Designing a minibinder against a Pseudomonas YybH family protein

The target was a YybH family protein from an unclassified Pseudomonas, and the sequence used may represent just one domain of it.

Target sequence: MSRQNPVLSASNAWIEHFNQGDASACAAGYSEDASLAAAPFGRFSGREAIHGFWQNILDLGFSNLTYHDVRLHVIDEDSALLSANWSMNKASGVISKELWVRGADNTWRLAEDDFTVLAQFAEPPAEHK

The binder was a helical minibinder of 86 residues.

Starting binder sequence: SSEVERILESMSAEELSFLAMYLMFKLDAIEDTFSEEERRRYREIKERFKELNRALSRTRDPEERRRIRRELREVVREKLEIMANR

Here is the predicted structure of the unmutated complex.
Amino acid sequence: MSRQNPVLSASNAWIEHFNQGDASACAAGYSEDASLAAAPFGRFSGREAIHGFWQNILDLGFSNLTYHDVRLHVIDEDSALLSANWSMNKASGVISKELWVRGADNTWRLAEDDFTVLAQFAEPPAEHK
Amino acid sequence: SSEVERILESMSAEELSFLAMYLMFKLDAIEDTFSEEERRRYREIKERFKELNRALSRTRDPEERRRIRRELREVVREKLEIMANR
Repeated sequence: MSRQNPVLSASNAWIEHFNQGDASACAAGYSEDASLAAAPFGRFSGREAIHGFWQNILDLGFSNLTYHDVRLHVIDEDSALLSANWSMNKASGVISKELWVRGADNTWRLAEDDFTVLAQFAEPPAEHK
Repeated sequence: SSEVERILESMSAEELSFLAMYLMFKLDAIEDTFSEEERRRYREIKERFKELNRALSRTRDPEERRRIRRELREVVREKLEIMANR
């Protein structure tokens, strides 16, 4: 398998944690004092508040998160900015900024996350019978 | 009924769900100002909302969707009432 940029690997791991319904793992992907701006819902500071936010989202039945048109801007060896469009089963929107930072433990975590919900819709019917 | 009631009656189940979600995050942010009774009532409304939202995601039955829409409208009305009393 081709080597992937470590920020993209971390972003993909975060998406996988969300799609597994694991809010604790999602929160662990943020630095301890990270900030999350989630329009229109509010701003959430620190890992505990961010954990509560993602737990609420998962409890409400949001799932099947994918990113589209991902853009990555490397700032330096320890930081990068990511932007994208995102979609889920019941909503879609944009990520205007994810600031990824490599800590002293060599782990990449979100220091800043800014996303906006742009559309809401009915979950498509499951194919069944 | 008021202008608010007219608007709520025109909204789809999905629109009501999203509005209820918006209100949930706004009320969560001020929950530390609630009395013990207000907090208990809010928690009951929040659990009802989560149940309704999960049910909405699972059903294609038009009658069940109409019931859920009606109940989501009540959830929104109750959340607005809590906000208005602040």

The site on the target combined a helical stretch (F53, N56, I57, D59, L60), strand residues (F41, F44, V117, Q120) and loop residues (P40, G61, F62, N89, K90, F121, A122). The binder faced it with its second and third helices. All structures and binding outcomes described here were computed, not measured. Each mutant was made from, and compared with, the best design up to that point, called the template.

1. F25I changed a phenylalanine in the binder's second helix that lay against target residues F41, F44, F53, N56 and I57. The short version: predicted binding was much weaker. The mutant could not be placed on the target with confidence, so its contacts were unknown. Isoleucine is hydrophobic too, but it is shorter and branches near the backbone, and it probably could not fill an aromatic pocket as the flat ring had. The template kept F25.

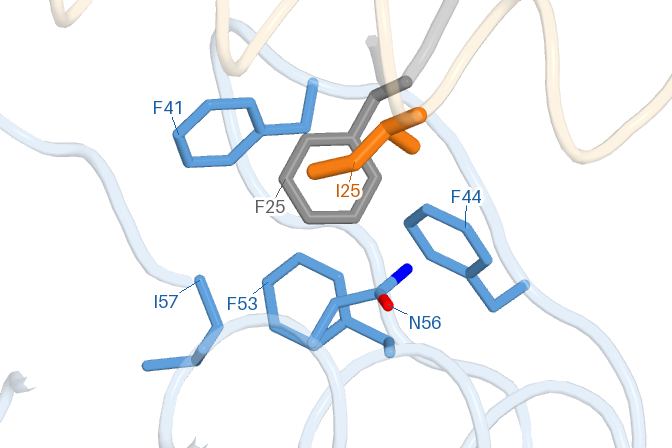
The F25I mutation beside target F41, F44, F53, N56 and I57, with the old side chain in gray, the new one in orange and the target's residues in blue. These views use one predicted model apiece and draw its polar contacts as dashes; the text goes by what most predictions agree on, which may be fewer bonds.

2. F18W enlarged another ring on the second helix, one that rested on the target's P40, F41, V117 and Q120. The computed verdict was a probable loss in affinity. Tryptophan still met F41, V117 and Q120, and it reached the target's F62 and A91, but it left P40. The fused rings apparently had to sit differently, and the new neighbors did not make up for the altered fit. F18 stayed.

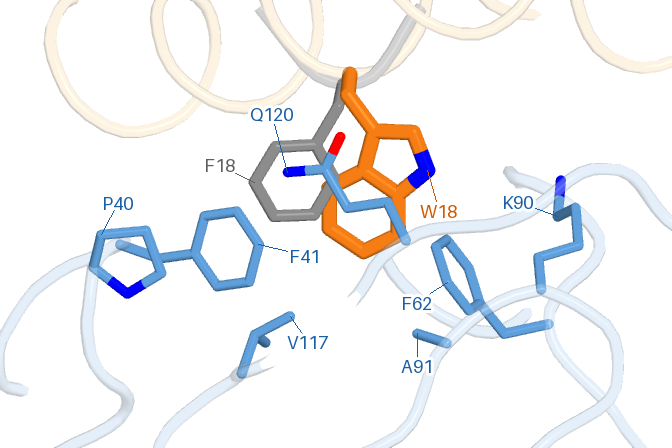
F18W with target residues P40, F41, F62, K90, A91, V117 and Q120.

3. S57D replaced a serine on the third helix that was hydrogen-bonded to the target's K90. Against the target, this form was predicted to perform better than the template. The aspartate lay against K90 and formed a salt bridge with it. Giving a positively charged lysine a negative partner in place of a neutral hydroxyl plausibly explained the gain. The S57D mutant became the template.

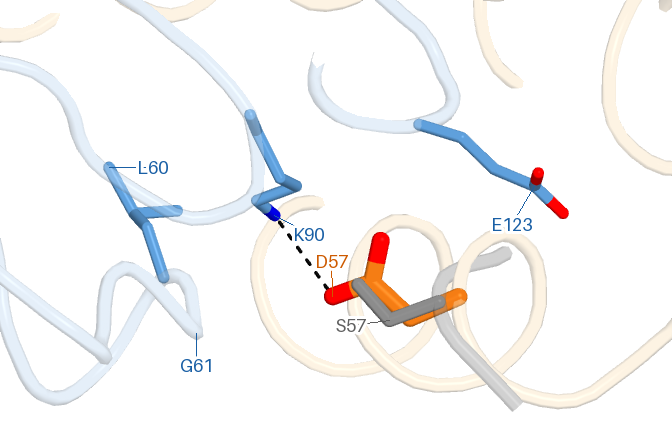
S57D with target residues L60, G61, K90 and E123.

4. Y22V shortened a second-helix side chain that touched the target's P40. Modelled engagement of the target persisted essentially unchanged. Valine touched both P40 and F41, while elsewhere the binder's K50 lost its packing and salt bridge with target D59. These changes may have offset each other, or both may have been minor; either way, the tyrosine ring seemed dispensable. The mutation was not carried forward.

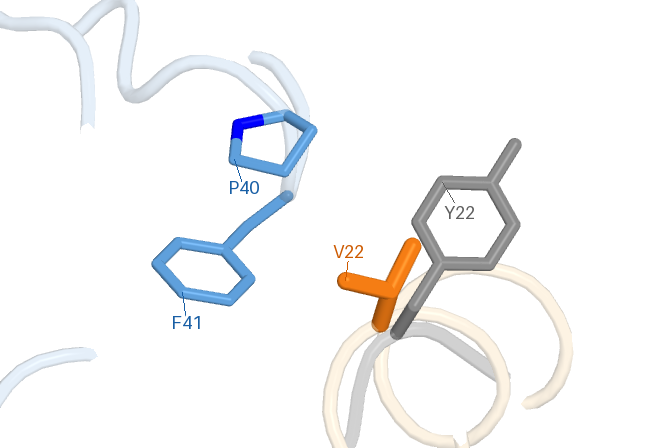
Y22V with target residues P40 and F41.

5. M21W altered a second-helix methionine that nestled among the target's F41, L60 and F62. Introducing it sharply lowered the predicted affinity, and no reliable bound arrangement emerged. Methionine is slender and flexible, whereas tryptophan is broad and rigid, so the space between these target residues probably could not accommodate the new shape. The template retained M21.

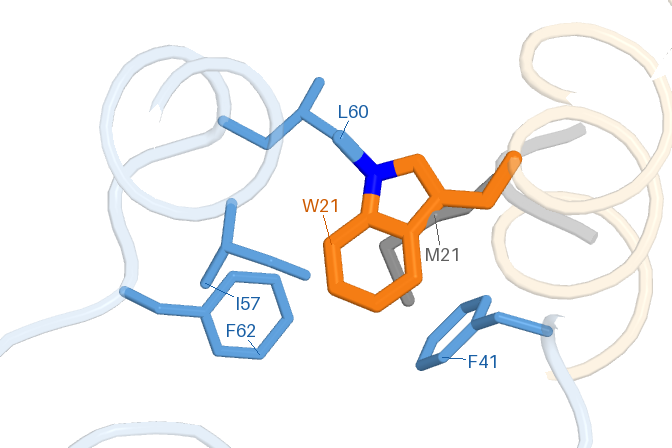
M21W with target residues F41, I57, L60 and F62.

6. R60K exchanged one positive residue for another in a binder loop, where the template's arginine formed a salt bridge with the target's E123. In short, the prediction was for no real change in binding. The lysine only grazed E123. Since the salt bridge could go at little apparent cost, this peripheral pairing probably contributed little. The template was left as it was.

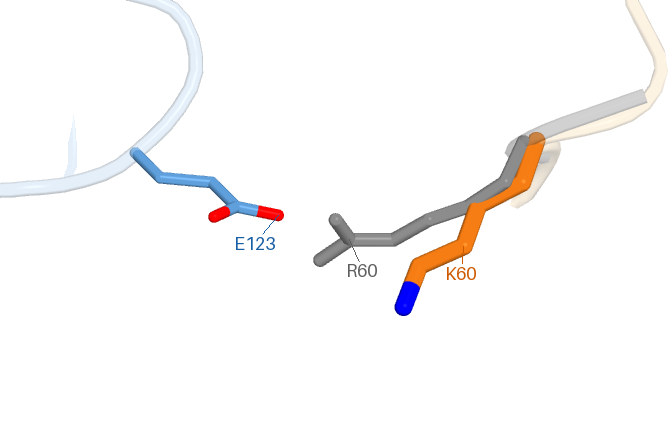
R60K with target residue E123.

7. M21F put a phenylalanine in place of the binder methionine that contacted target F41, L60 and F62. The calculations read as a large loss in predicted affinity. As with tryptophan, the modelling gave no trustworthy picture of the complex. Even a single ring seemed unsuited to this spot, despite its aromatic neighbors, which suggested that shape mattered more than matching chemical class. M21 remained.

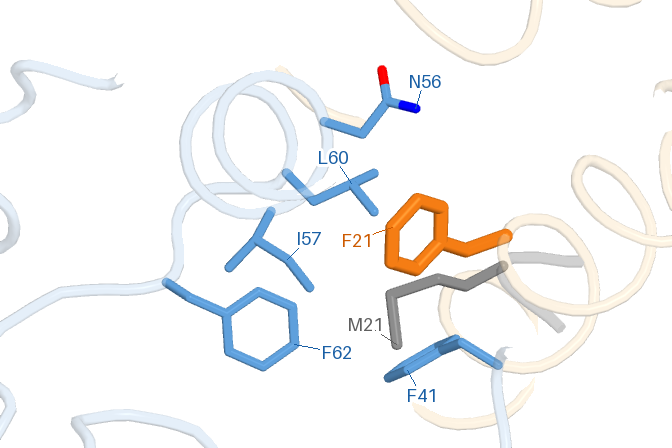
M21F with target residues F41, N56, I57, L60 and F62.

8. D57K reversed the charge of the third-helix aspartate that lay against the target's K90 and formed a salt bridge with it. This form was predicted to perform far worse than the template. The new lysine made only glancing contact with target G61, S63 and E123, and the binder's N53 lost its hydrogen bond to the backbone of target L60. Repulsion from K90 was the likely cause, consistent with the predicted order at this position: negative best, neutral next, positive worst. D57 was kept.

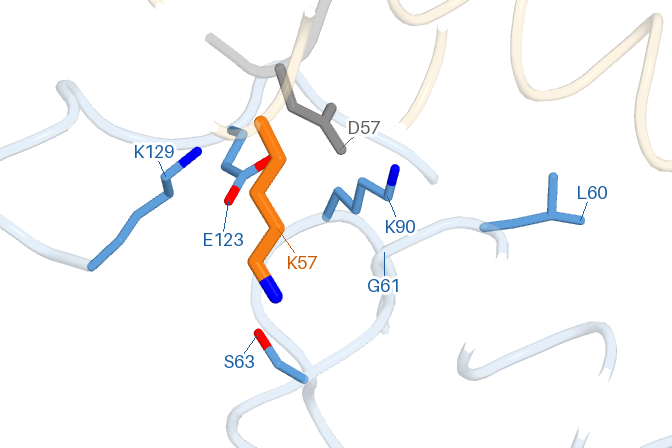
D57K with target residues L60, G61, S63, K90, E123 and K129.

9. N53S trimmed a third-helix asparagine that leaned on the target's L60 and hydrogen-bonded to its backbone. Predicted engagement of the target intensified greatly. Serine preserved both interactions and added a hydrogen bond to target K90. Nearby, the binder's K50 now touched target L60, and its R54 gained a hydrogen bond to the backbone of target D59. The smaller side chain may have let the helix settle more snugly, so that its neighbors benefited as well. This mutant, carrying N53S/S57D, became the template.

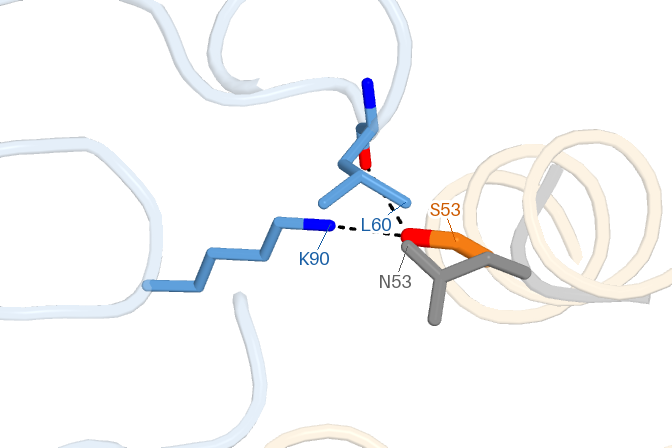
N53S with target residues L60 and K90.

10. F18Y added a hydroxyl to the binder ring that sat on target P40, F41, V117 and Q120. Introducing it left the predicted affinity about where it had been. Tyrosine contacted the same residues. Taken with F18W, this suggested that the position suited a single six-membered ring, with room for a small addition at its tip but a poorer fit for a wider ring system. The template kept F18.

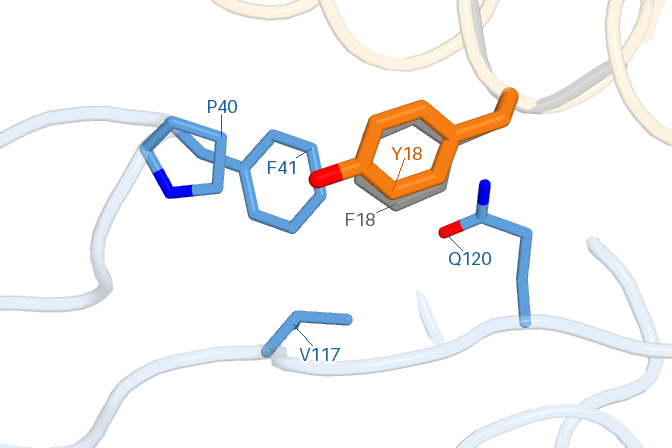
F18Y with target residues P40, F41, V117 and Q120.

11. V4I slightly enlarged a residue in the binder's first helix that had no stable contact with the target. The short version: likely no change in predicted binding. Isoleucine had no lasting contact either, so this conservative swap away from the interface presumably had little means of affecting it. It was not adopted.

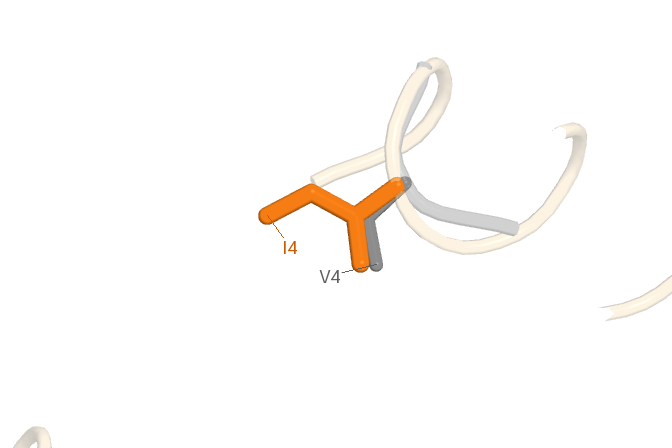
V4I, with no target residue near enough to be drawn.

12. M21L substituted a residue of similar size for the binder methionine set among target F41, L60 and F62. The computed reading was a steep drop in affinity. Leucine still touched the same target residues, so the contacts alone did not explain the result. Like phenylalanine and tryptophan, however, leucine branches at its gamma carbon, and the failure of each to match methionine suggested a space that favored an unbranched, flexible chain. M21 was retained.

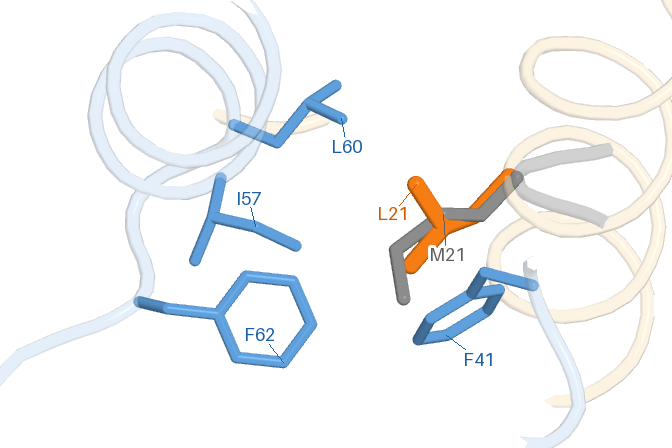
M21L with target residues F41, I57, L60 and F62.

13. E14Q removed the charge from a second-helix glutamate that rested against the target's A122. This form was predicted to perform on a par with the template. Glutamine kept that contact and also touched target F121. The glutamate had formed no salt bridge with the target, so its charge probably mattered little at this edge of the site. E14 stayed.

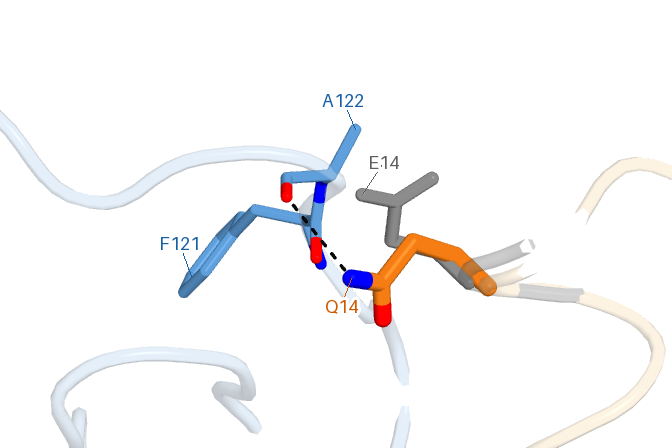
E14Q with target residues F121 and A122.

14. K50G removed a third-helix side chain that hydrogen-bonded to target N56, lay along D59 and L60, and formed a salt bridge with D59. Modelled engagement of the target waned. Glycine scarcely reached D59 and L60, and the polar interactions were gone. Their loss probably accounted for the decline, although glycine also tends to destabilize helices. The template kept K50.

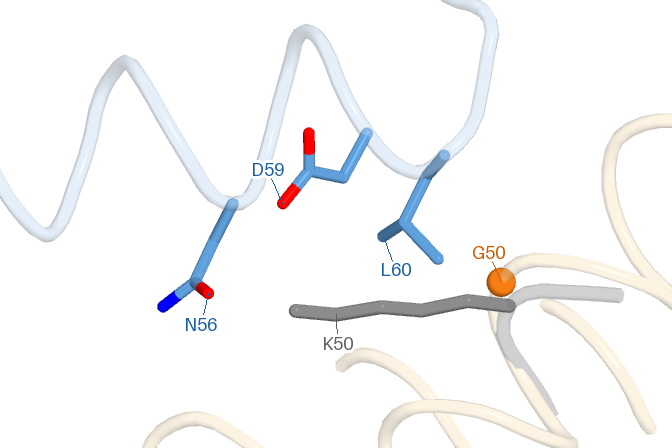
K50G with target residues N56, D59 and L60.

15. K50W placed a bulky aromatic residue where that same binder lysine met target N56, D59 and L60. Introducing it lowered the predicted affinity severely. Tryptophan lay against D59 and L60 but supplied neither the hydrogen bond nor the salt bridge, and the binder's S53 no longer packed against target L60. Bulk that disturbed a neighbor may explain why this mutant fared worse than the glycine one. K50 again remained.

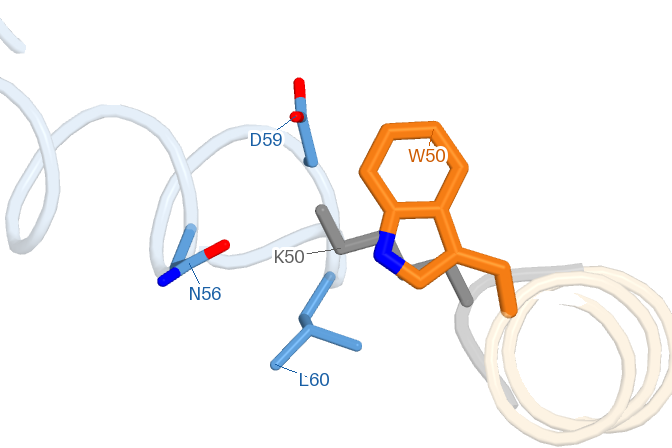
K50W with target residues N56, D59 and L60.

16. A29E introduced a negative charge at a second-helix position with no consistent target contact. In brief, predicted binding was about the same. The glutamate only brushed the target's F41 and gained no charged partner, so it probably had little to add. The mutation was not kept.

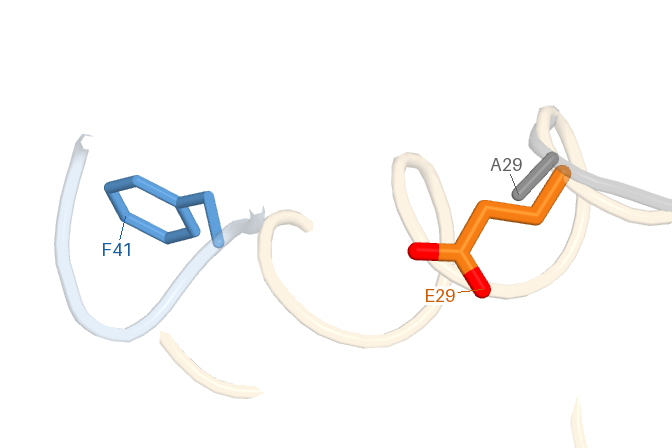
A29E with target residue F41.

The best design overall was the N53S/S57D mutant. It was predicted to bind far better than the starting design, and its interface was modelled with confidence.

Final binder sequence: SSEVERILESMSAEELSFLAMYLMFKLDAIEDTFSEEERRRYREIKERFKELSRALDRTRDPEERRRIRRELREVVREKLEIMANR

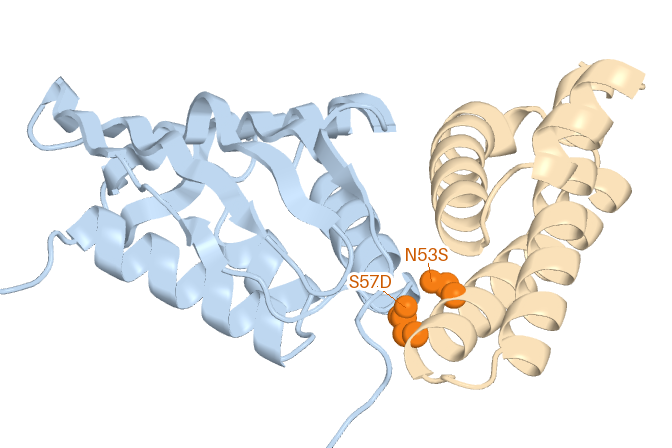
The whole final complex, with the target in pale blue, the binder in pale orange and the side chains that differ from the start, S53 and D57, as orange spheres.

For this target, the predictions favored a closely fitted hydrophobic core on the binder's second helix: phenylalanine at 25 against the target's F41, F44 and F53, methionine at 21 among its F41, L60 and F62, and phenylalanine or tyrosine at 18 over its P40 and V117. They disfavored isoleucine at 25, leucine or an aromatic ring at 21, and tryptophan at 18. Binder M24, D28 and F49 also contacted the target but were not tested.

On the third helix, the predictions favored polar residues matched to their partners: lysine at 50 for the target's N56 and D59, a small serine at 53 for its L60 backbone and K90, and a negative aspartate at 57 for K90. Glycine or tryptophan at 50 and a positive charge at 57 were the choices to avoid. Binder positions 4, 14, 22, 29 and 60 tolerated the substitutions tried, with no predicted benefit.